# Side-chain edits in a minibinder against a Zeaxanthinibacter NIL domain-containing protein

The target was a NIL domain-containing protein from Zeaxanthinibacter.

Target sequence: MKVLAHVKDFSSISDKMKIQRNLSKIMNVRILDSDLHTQALTILCGNEFALEQAIRELDRIGLPATFQVLNGQKRSSERSPQPVI

Starting binder sequence: NLSDREFDRAFKAFLKAFKREYRRLKRKRRKGKLSKREEELLEAIEAFARALSGAGMNYEVLEAFYRILRRFSKNRSLVRSFRRFLELWRAD

Computed backbone of the complex, before any changes:
């Protein structure tokens, strides 16, 4: 499952490196994209347990996030690159 | 928590040395004074800067950059700070 994380305190390249290092150690979690300007992180989680571990790890390192499961696989033909309001 | 603070400090120390060396080499390039060794180093620095901006940072990329730093850089501060950062990346 693809998940969008909005990381409100994500403000530096140092934060980005902490995220990349620590999430890379979680089984079935892969970072697809990160953007300091939008404070957004896109991750691929193999299951709900992997997502829960990613949530916990972001909390642990002081970079808590809100999460939105993306259903892009089911909607790929209608997928818009533009965010809705 | 203690390892995360050490990691953060090590990265920041590396980044400071990295930015200083990048600026130094860019100035030499503008003056047309880069040696072949420095051209290789600057190329690698620019590639690593792009990797820092992307989502693809991992140990393989870091280790490849470290090998280039050891081979081409005479800046001991940069090489030492990156080695420390690389060690902490793996440590936990």
């Amino acid at each position: 499952m693809k998940v969008l994380a909005h990381v409100k305190d994500f403000s530096s390249i140092s934060d980005k490196m902490k995220i990349q290092r620590n999430l890379s150690k979680i089984m079935n979690v892969r970072i697809l994209d990160s953007d300091l300007h939008t404070q957004a992180l896109t991750i691929l989680c193999g299951n709900e347990f992997a997502l829960e571990q990613a949530i916990r790890e972001l909390d642990r390192i002081g970079l808590p996030a809100t999460f939105q499961v993306l259903n892009g696989q089911k909607r790929s033909s209608e997928r818009s690159p533009q965010p809705v309001i | 928590n203690l390892s995360d603070r050490e990691f953060d400090r090590a990265f920041k120390a590396f980044l400071k040395a990295f930015k200083r060396e990048y600026r130094r080499l860019k100035r030499k390039r503008r003056k047309g004074k880069l040696s072949k060794r420095e051209e290789e180093l600057l190329e690698a620095i620019e590639a690593f800067a792009r990797a820092l901006s992307g989502a693809g940072m991992n140990y393989e990329v870091l280790e490849a950059f470290y090998r280039i730093l050891r081979r081409f850089s005479k800046n001991r501060s940069l090489v030492r700070s990156f080695r420390r950062f690389l060690e902490l990346w793996r440590a936990d």

All structures and outcomes described here were computed, and none was measured.

## Round 1: p.Asp4Glu and p.Leu52His

When p.Asp4Glu and p.Leu52His were made in the starting binder, predicted binding went down. In helix 1, Glu4 kept the salt bridges to target Arg21 and Arg60 and also reached target Asn22 and Ile61. In helix 2, His52 retained leucine's contacts with target Lys16 and Met17 and added Ile13. A polar ring beside hydrophobic residues may have cost more than these additions returned. The starting binder remained the working design.

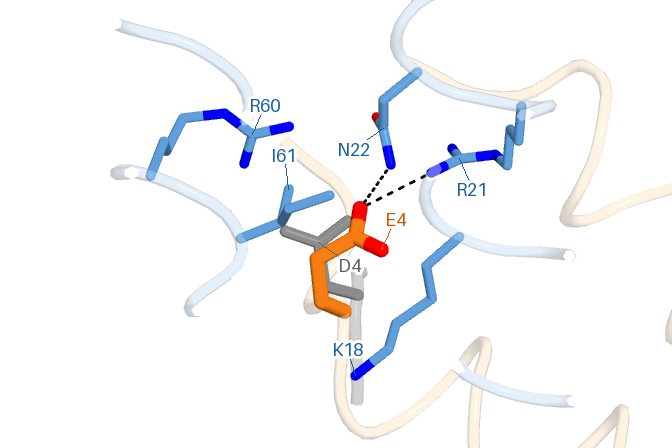
The p.Asp4Glu edit, with the old side chain in gray, the new one in orange, and target Lys18, Arg21, Asn22, Arg60 and Ile61 in blue. Each close-up shows one of several predicted models, with close polar atoms joined by dashes; only those that persist from model to model count as bonds in the text.

## Round 2: p.Lys12Glu and p.Ala55Ser

What p.Lys12Glu and p.Ala55Ser did was boost predicted binding. Binder Ala55, in a loop, had simply rested against target Asp33, whereas serine added hydrogen bonds to that residue and to the backbone of target Ser34. Position 12 of helix 1 only grazed target Ser14 before and after. Elsewhere, binder Met57 and Trp89 gained contact with target Met17, while Asp4 lost its bridge to target Arg21. The new hydroxyl offered a plausible explanation, although it was not tested alone. Both edits entered the working design.

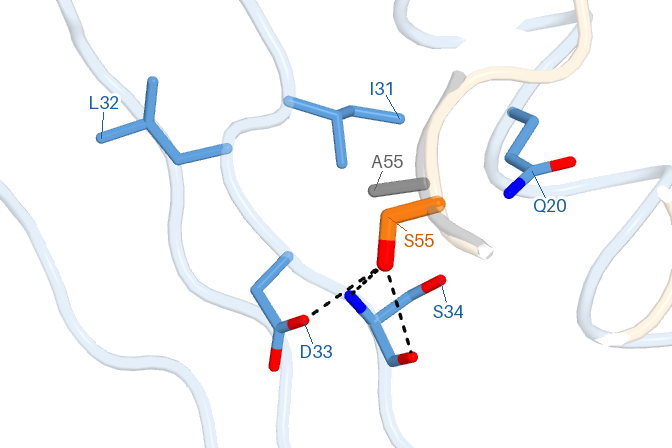
The p.Ala55Ser edit beside target Gln20, Ile31, Leu32, Asp33 and Ser34.

## Round 3: p.Phe7Trp and p.Leu52Val

The variant with p.Phe7Trp and p.Leu52Val was predicted to engage the target less strongly than the working design did. In helix 1, Trp7 covered target Met17, Lys18 and Arg21 as phenylalanine had, but the shorter Val52 no longer reached Met17. Binder Ser55 also traded its hydrogen bonds to target Asp33 and Ser34 for one to the backbone of Leu32. Looser packing around the methionine may have contributed, and neither edit was kept.

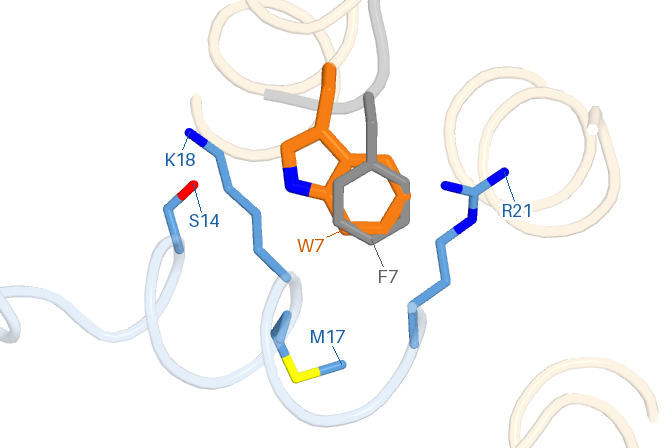
The p.Phe7Trp edit with target Ser14, Met17, Lys18 and Arg21.

## Round 4: p.Asn1Phe and p.Leu88His

The computed reading on p.Asn1Phe with p.Leu88His was a loss in affinity. The binder's terminal Asn1 had brushed target Arg60, and phenylalanine found no lasting partner. In helix 4, His88 preserved leucine's backbone hydrogen bond to target Arg21. These contacts did not explain the loss, and the pair was discarded.

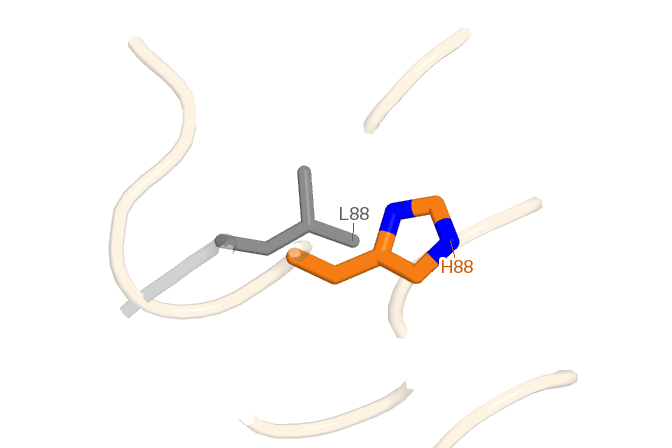
The p.Leu88His edit, with no target residue near enough to be drawn.

## Round 5: p.Phe7Leu and p.Ala91Phe

For the p.Phe7Leu and p.Ala91Phe variant, the predicted strength of binding shrank sharply. Binder Phe7 had lain across target Met17, Lys18 and Arg21, and Ala91, in the terminal loop, had made backbone hydrogen bonds to target Arg21 and Lys25. The variant could not be placed reliably on the target, so its new contacts were unknown. Either the lost ring at position 7 or the added bulk at 91 could have been responsible. Both edits were dropped.

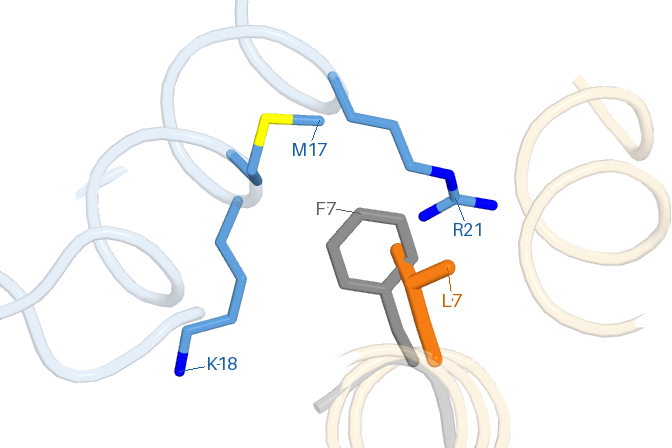
The p.Phe7Leu edit with target Met17, Lys18 and Arg21.

## Round 6: p.Leu52Tyr and p.Trp89Gln

Modelled in complex with the target, the p.Leu52Tyr and p.Trp89Gln variant appeared a much weaker binder. Binder Leu52 and Trp89 had both touched target Met17, and the tryptophan, in helix 4, also covered target Gln20 and Arg21. No dependable arrangement emerged for the variant. Glutamine lacks the broad indole surface, and tyrosine is larger and more polar than leucine, so either may have disrupted this packing. The working design was unchanged.

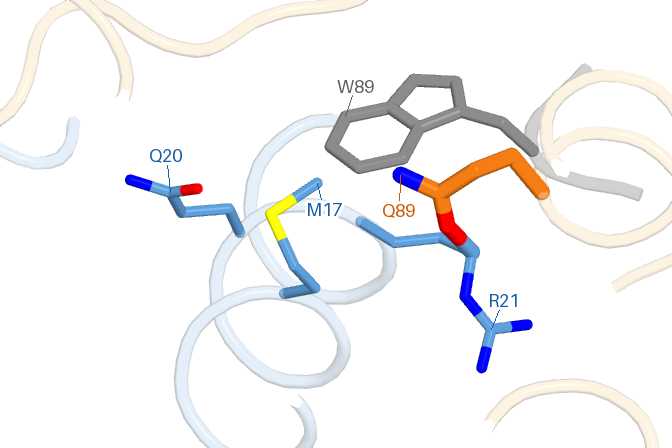
The p.Trp89Gln edit with target Met17, Gln20 and Arg21.

## Round 7: p.Phe7Leu and p.Leu52Lys

When p.Phe7Leu was combined with p.Leu52Lys, predicted binding fell steeply. Both original binder residues had pressed against target Met17, and without them the modelled binding mode became uncertain. A charged amine would be expected to suit that hydrophobic spot poorly. The leucine edit had also been part of the large loss in round 5, however, so the two effects could not be separated. Neither edit was retained.

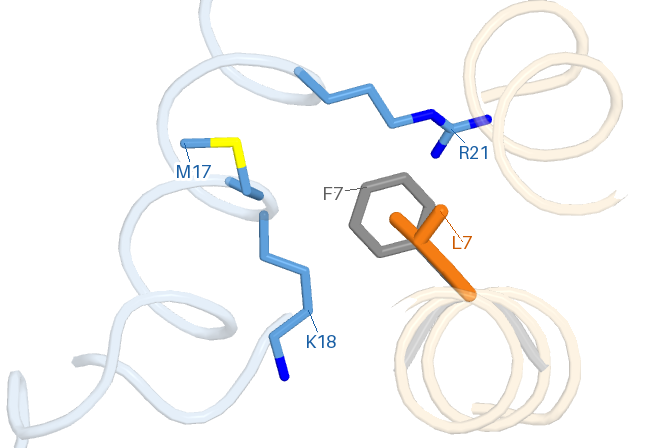
The p.Phe7Leu edit near target Met17, Lys18 and Arg21, with the variant laid onto the earlier design's pose.

## Round 8: p.Glu12Phe and p.Asp92Ser

The effect of p.Glu12Phe and p.Asp92Ser was to reduce predicted binding greatly. Binder Phe12 made fuller contact with target Ser14, while terminal residue 92 stayed at the fringe of target Arg21 and Lys25. Elsewhere, binder Ser55 and Ala91 lost hydrogen bonds to target Asp33 and Lys25, respectively, and Met57 left target Met17. Removing two acidic side chains may also have weakened attraction to this largely basic surface. The edits were set aside.

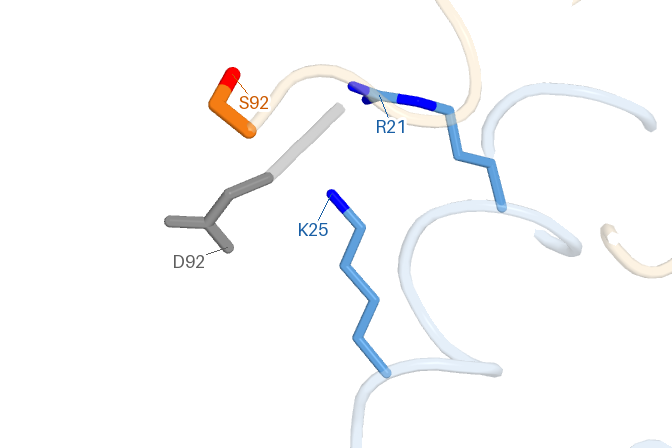
The p.Asp92Ser edit with target Arg21 and Lys25.

## Round 9: p.Asp4Gln and p.Ser55Lys

The variant carrying p.Asp4Gln and p.Ser55Lys engaged the target far less strongly, by prediction, than the working design did. Neutral Gln4 gave up the salt bridge to target Arg60 and made only glancing contacts. Lys55 lost serine's packing on target Asp33 and its hydrogen bonds to Asp33 and Ser34, and formed no salt bridge despite its complementary charge. This suggested that a close fit mattered more than charge in the binder loop. Neither edit was carried forward.

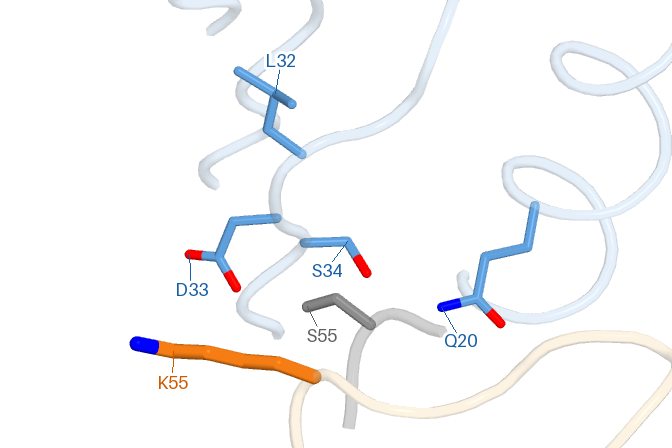
The p.Ser55Lys edit with target Gln20, Leu32, Asp33 and Ser34.

## Round 10: p.Ala51Glu and p.Ser53Asn

The computed verdict on p.Ala51Glu and p.Ser53Asn was a gain in affinity. Both lay in binder helix 2, where position 51 had no persistent target contact in either form and position 53 kept its backbone hydrogen bond to target Lys16. Binder Ser55 even lost its hydrogen bond to target Asp33, so the contacts left the gain unexplained. Both edits joined the working design.

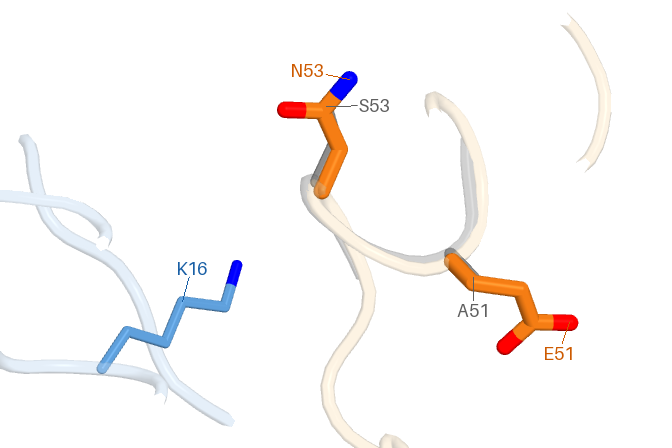
The p.Ser53Asn and p.Ala51Glu edits with target Lys16.

## Round 11: p.Asn53Ser and p.Ala91Pro

With p.Asn53Ser and p.Ala91Pro, the predicted strength of binding shrank markedly. Restoring serine at binder position 53 preserved the backbone bond to target Lys16. Pro91, however, lost alanine's backbone bond to target Arg21 and only skimmed target Lys25. Proline restricts the backbone and may have distorted the binder's tail, although the reversion could also have undone the previous gain. The working design kept Asn53 and Ala91.

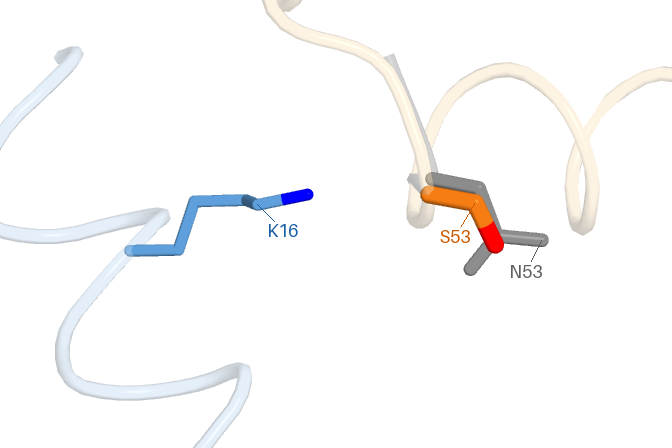
The p.Asn53Ser edit with target Lys16.

## Round 12: p.Asp4Ile and p.Leu15Tyr

Modelled with the target, the p.Asp4Ile and p.Leu15Tyr variant emerged as a stronger binder. By this stage binder Asp4 rested against target Lys18 without a salt bridge, and isoleucine instead met target Ile61. Further along helix 1, Tyr15 settled against target Ile13, which leucine had scarcely reached. A backbone hydrogen bond to target Gln20 also passed from binder Gly54 to Gly56. Wider hydrophobic coverage was a reasonable explanation, though neither edit was isolated. Both were adopted.

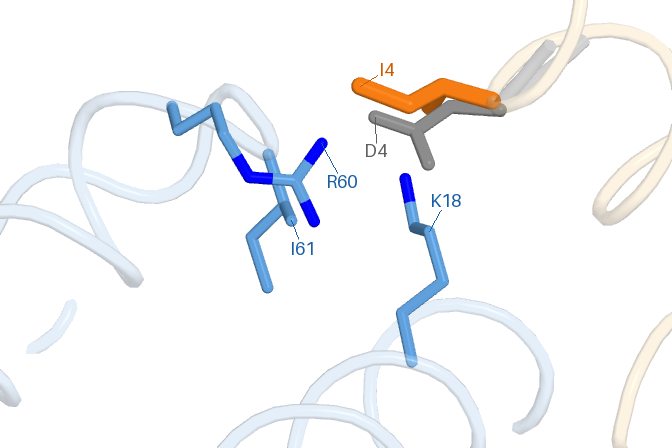
The p.Asp4Ile edit with target Lys18, Arg60 and Ile61.

## Round 13: p.Phe11Ala and p.Leu52Val

When p.Phe11Ala and p.Leu52Val were introduced, predicted binding dropped heavily. Phe11, in binder helix 1, had spanned target Ile13, Ser14 and Met17, and Leu52 had shared the methionine. The variant yielded no trustworthy model of the complex. Valine had accompanied a smaller loss in round 3, which hinted that removing the Phe11 ring was costly, although the backgrounds differed. Both edits were rejected.

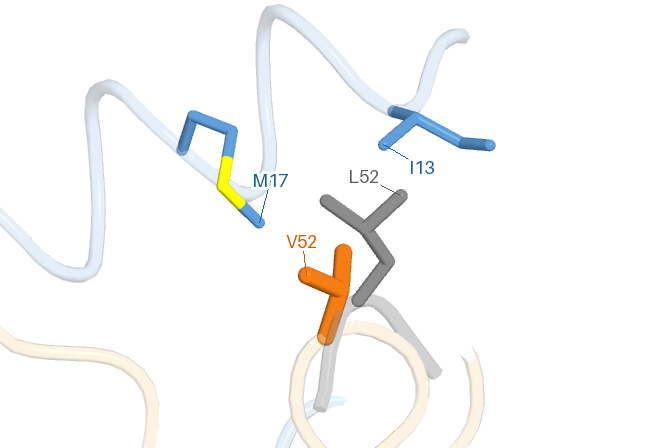
The p.Leu52Val edit near target Ile13 and Met17, with the variant superimposed on the earlier design's pose.

## Round 14: p.Phe7His and p.Trp89Gln

What p.Phe7His and p.Trp89Gln did was reduce predicted binding severely. The binder's two aromatic residues had both contacted target Met17 and Arg21, and with polar replacements its position on the target could not be established. Large, mostly nonpolar rings suit methionine and the long arginine side chain, and their loss probably removed central packing. The working design stood.

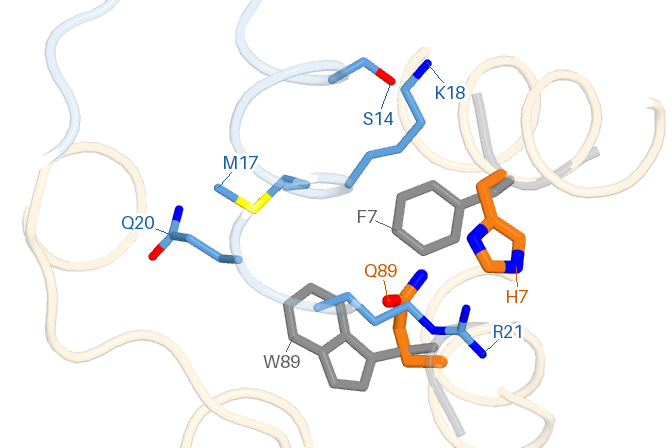
The p.Trp89Gln and p.Phe7His edits, overlaid on the earlier design's pose, with target Ser14, Met17, Lys18, Gln20 and Arg21.

## Round 15: p.Ile4Val and p.Leu52Phe

The p.Ile4Val and p.Leu52Phe variant was computed to engage the target much less strongly than the working design did. Val4 still touched target Ile61. Phe52 reached target Ile13 as well as Met17, but forfeited the backbone bond to target Lys16. Nearby, binder Ser55 lost its packing on target Asp33 and a hydrogen bond to Ser34, and the bond to target Gln20 moved back from Gly56 to Gly54. The bulkier ring may have displaced this loop. Neither edit was kept.

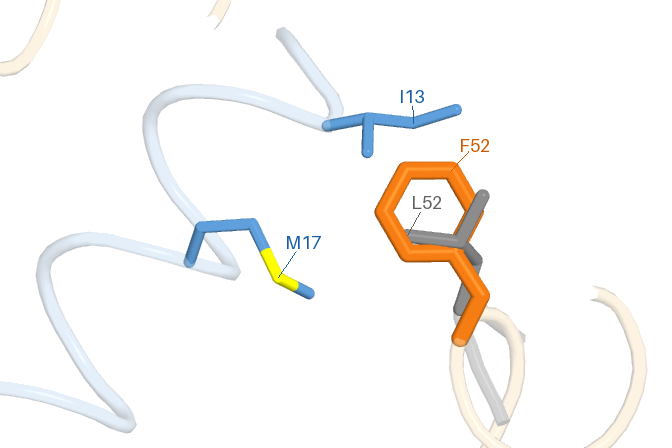
The p.Leu52Phe edit with target Ile13 and Met17.

## Round 16: p.Phe7Glu and p.Ala91Glu

The prediction for p.Phe7Glu with p.Ala91Glu was a large loss in affinity. Glu7 gained a salt bridge to target Arg21 and a hydrogen bond to Asn22, and Glu91 added a backbone bond to target Lys25. Yet target Met17 lost contact with both binder residue 7 and Trp89, and the bond from Gly56 to target Gln20 disappeared. The new polar contacts apparently could not replace hydrophobic packing, and the pair was dropped.

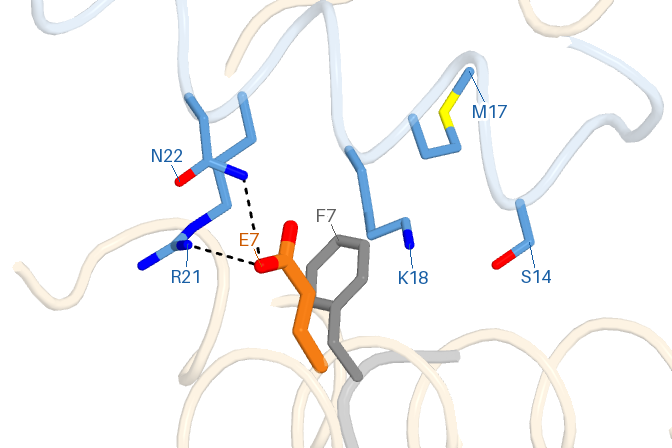
The p.Phe7Glu edit with target Ser14, Met17, Lys18, Arg21 and Asn22.

## Round 17: p.Phe7Pro and p.Phe85Leu

For the p.Phe7Pro and p.Phe85Leu variant, expected binding strength shrank greatly. Binder Phe7 and Phe85, the latter in helix 4, had both leaned on target Met17, and no credible complex was obtained without them. Beyond the loss of two rings, proline may have disturbed helix 1. Neither edit was adopted.

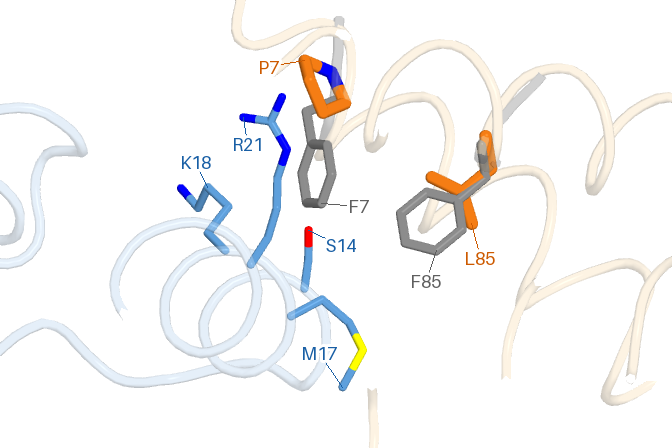
The p.Phe7Pro and p.Phe85Leu edits, laid onto the earlier design's pose, with target Ser14, Met17, Lys18 and Arg21.

## The final design and the target's preferences

The best design overall came from round 12 and carried p.Asp4Ile, p.Lys12Glu, p.Leu15Tyr, p.Ala51Glu, p.Ser53Asn and p.Ala55Ser. It was predicted to bind far better than the starting binder, and its interface was modelled with confidence.

Final binder sequence: NLSIREFDRAFEAFYKAFKREYRRLKRKRRKGKLSKREEELLEAIEAFARELNGSGMNYEVLEAFYRILRRFSKNRSLVRSFRRFLELWRAD

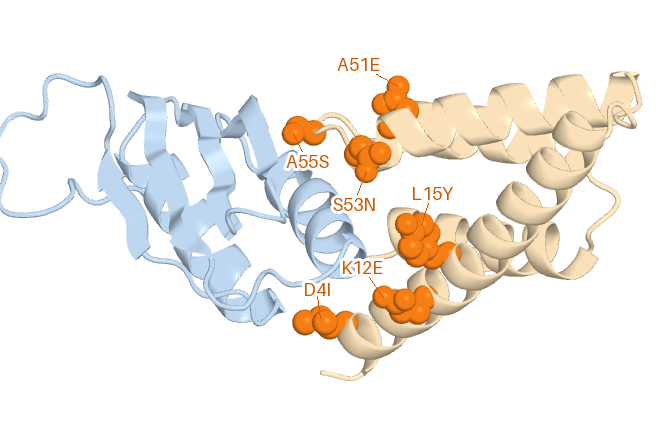
The whole final complex, with the target in pale blue, the binder in pale orange and the side chains that differ from the start as orange spheres.

The predictions favored a hydrophobic enclosure for target Met17, built from binder Phe7, Phe11, Leu52, Met57, Phe85 and Trp89, with Phe7 and Trp89 also lying against target Arg21. Phenylalanine at 7 and leucine at 52 fared better than every alternative tried, although each replacement came with a second edit. At the margins, an aliphatic Ile4 and an aromatic Tyr15 together extended the packing to target Ile61 and Ile13.

Around this core, the favored design placed a small hydroxyl side chain at binder position 55, against target Asp33 and Ser34, and an acidic Asp8 against target Ser14 and Lys18. Backbone hydrogen bonds tied binder residues 52 to 54 to target Lys16, residues 56 and 57 to target Gln20, and residues 88, 89 and 91 to target Arg21. The binder's Glu12, Glu51 and Asn53 side chains accompanied gains without an evident contact role.

The predictions disfavored variants that shrank the core aromatic residues or made them polar, altered the size or polarity of Leu52, put lysine at 55, replaced Ala91, or removed the acidic residues at 12 and 92 together. Added salt bridges and hydrogen bonds did not rescue predicted binding when they came at the expense of packing around target Met17.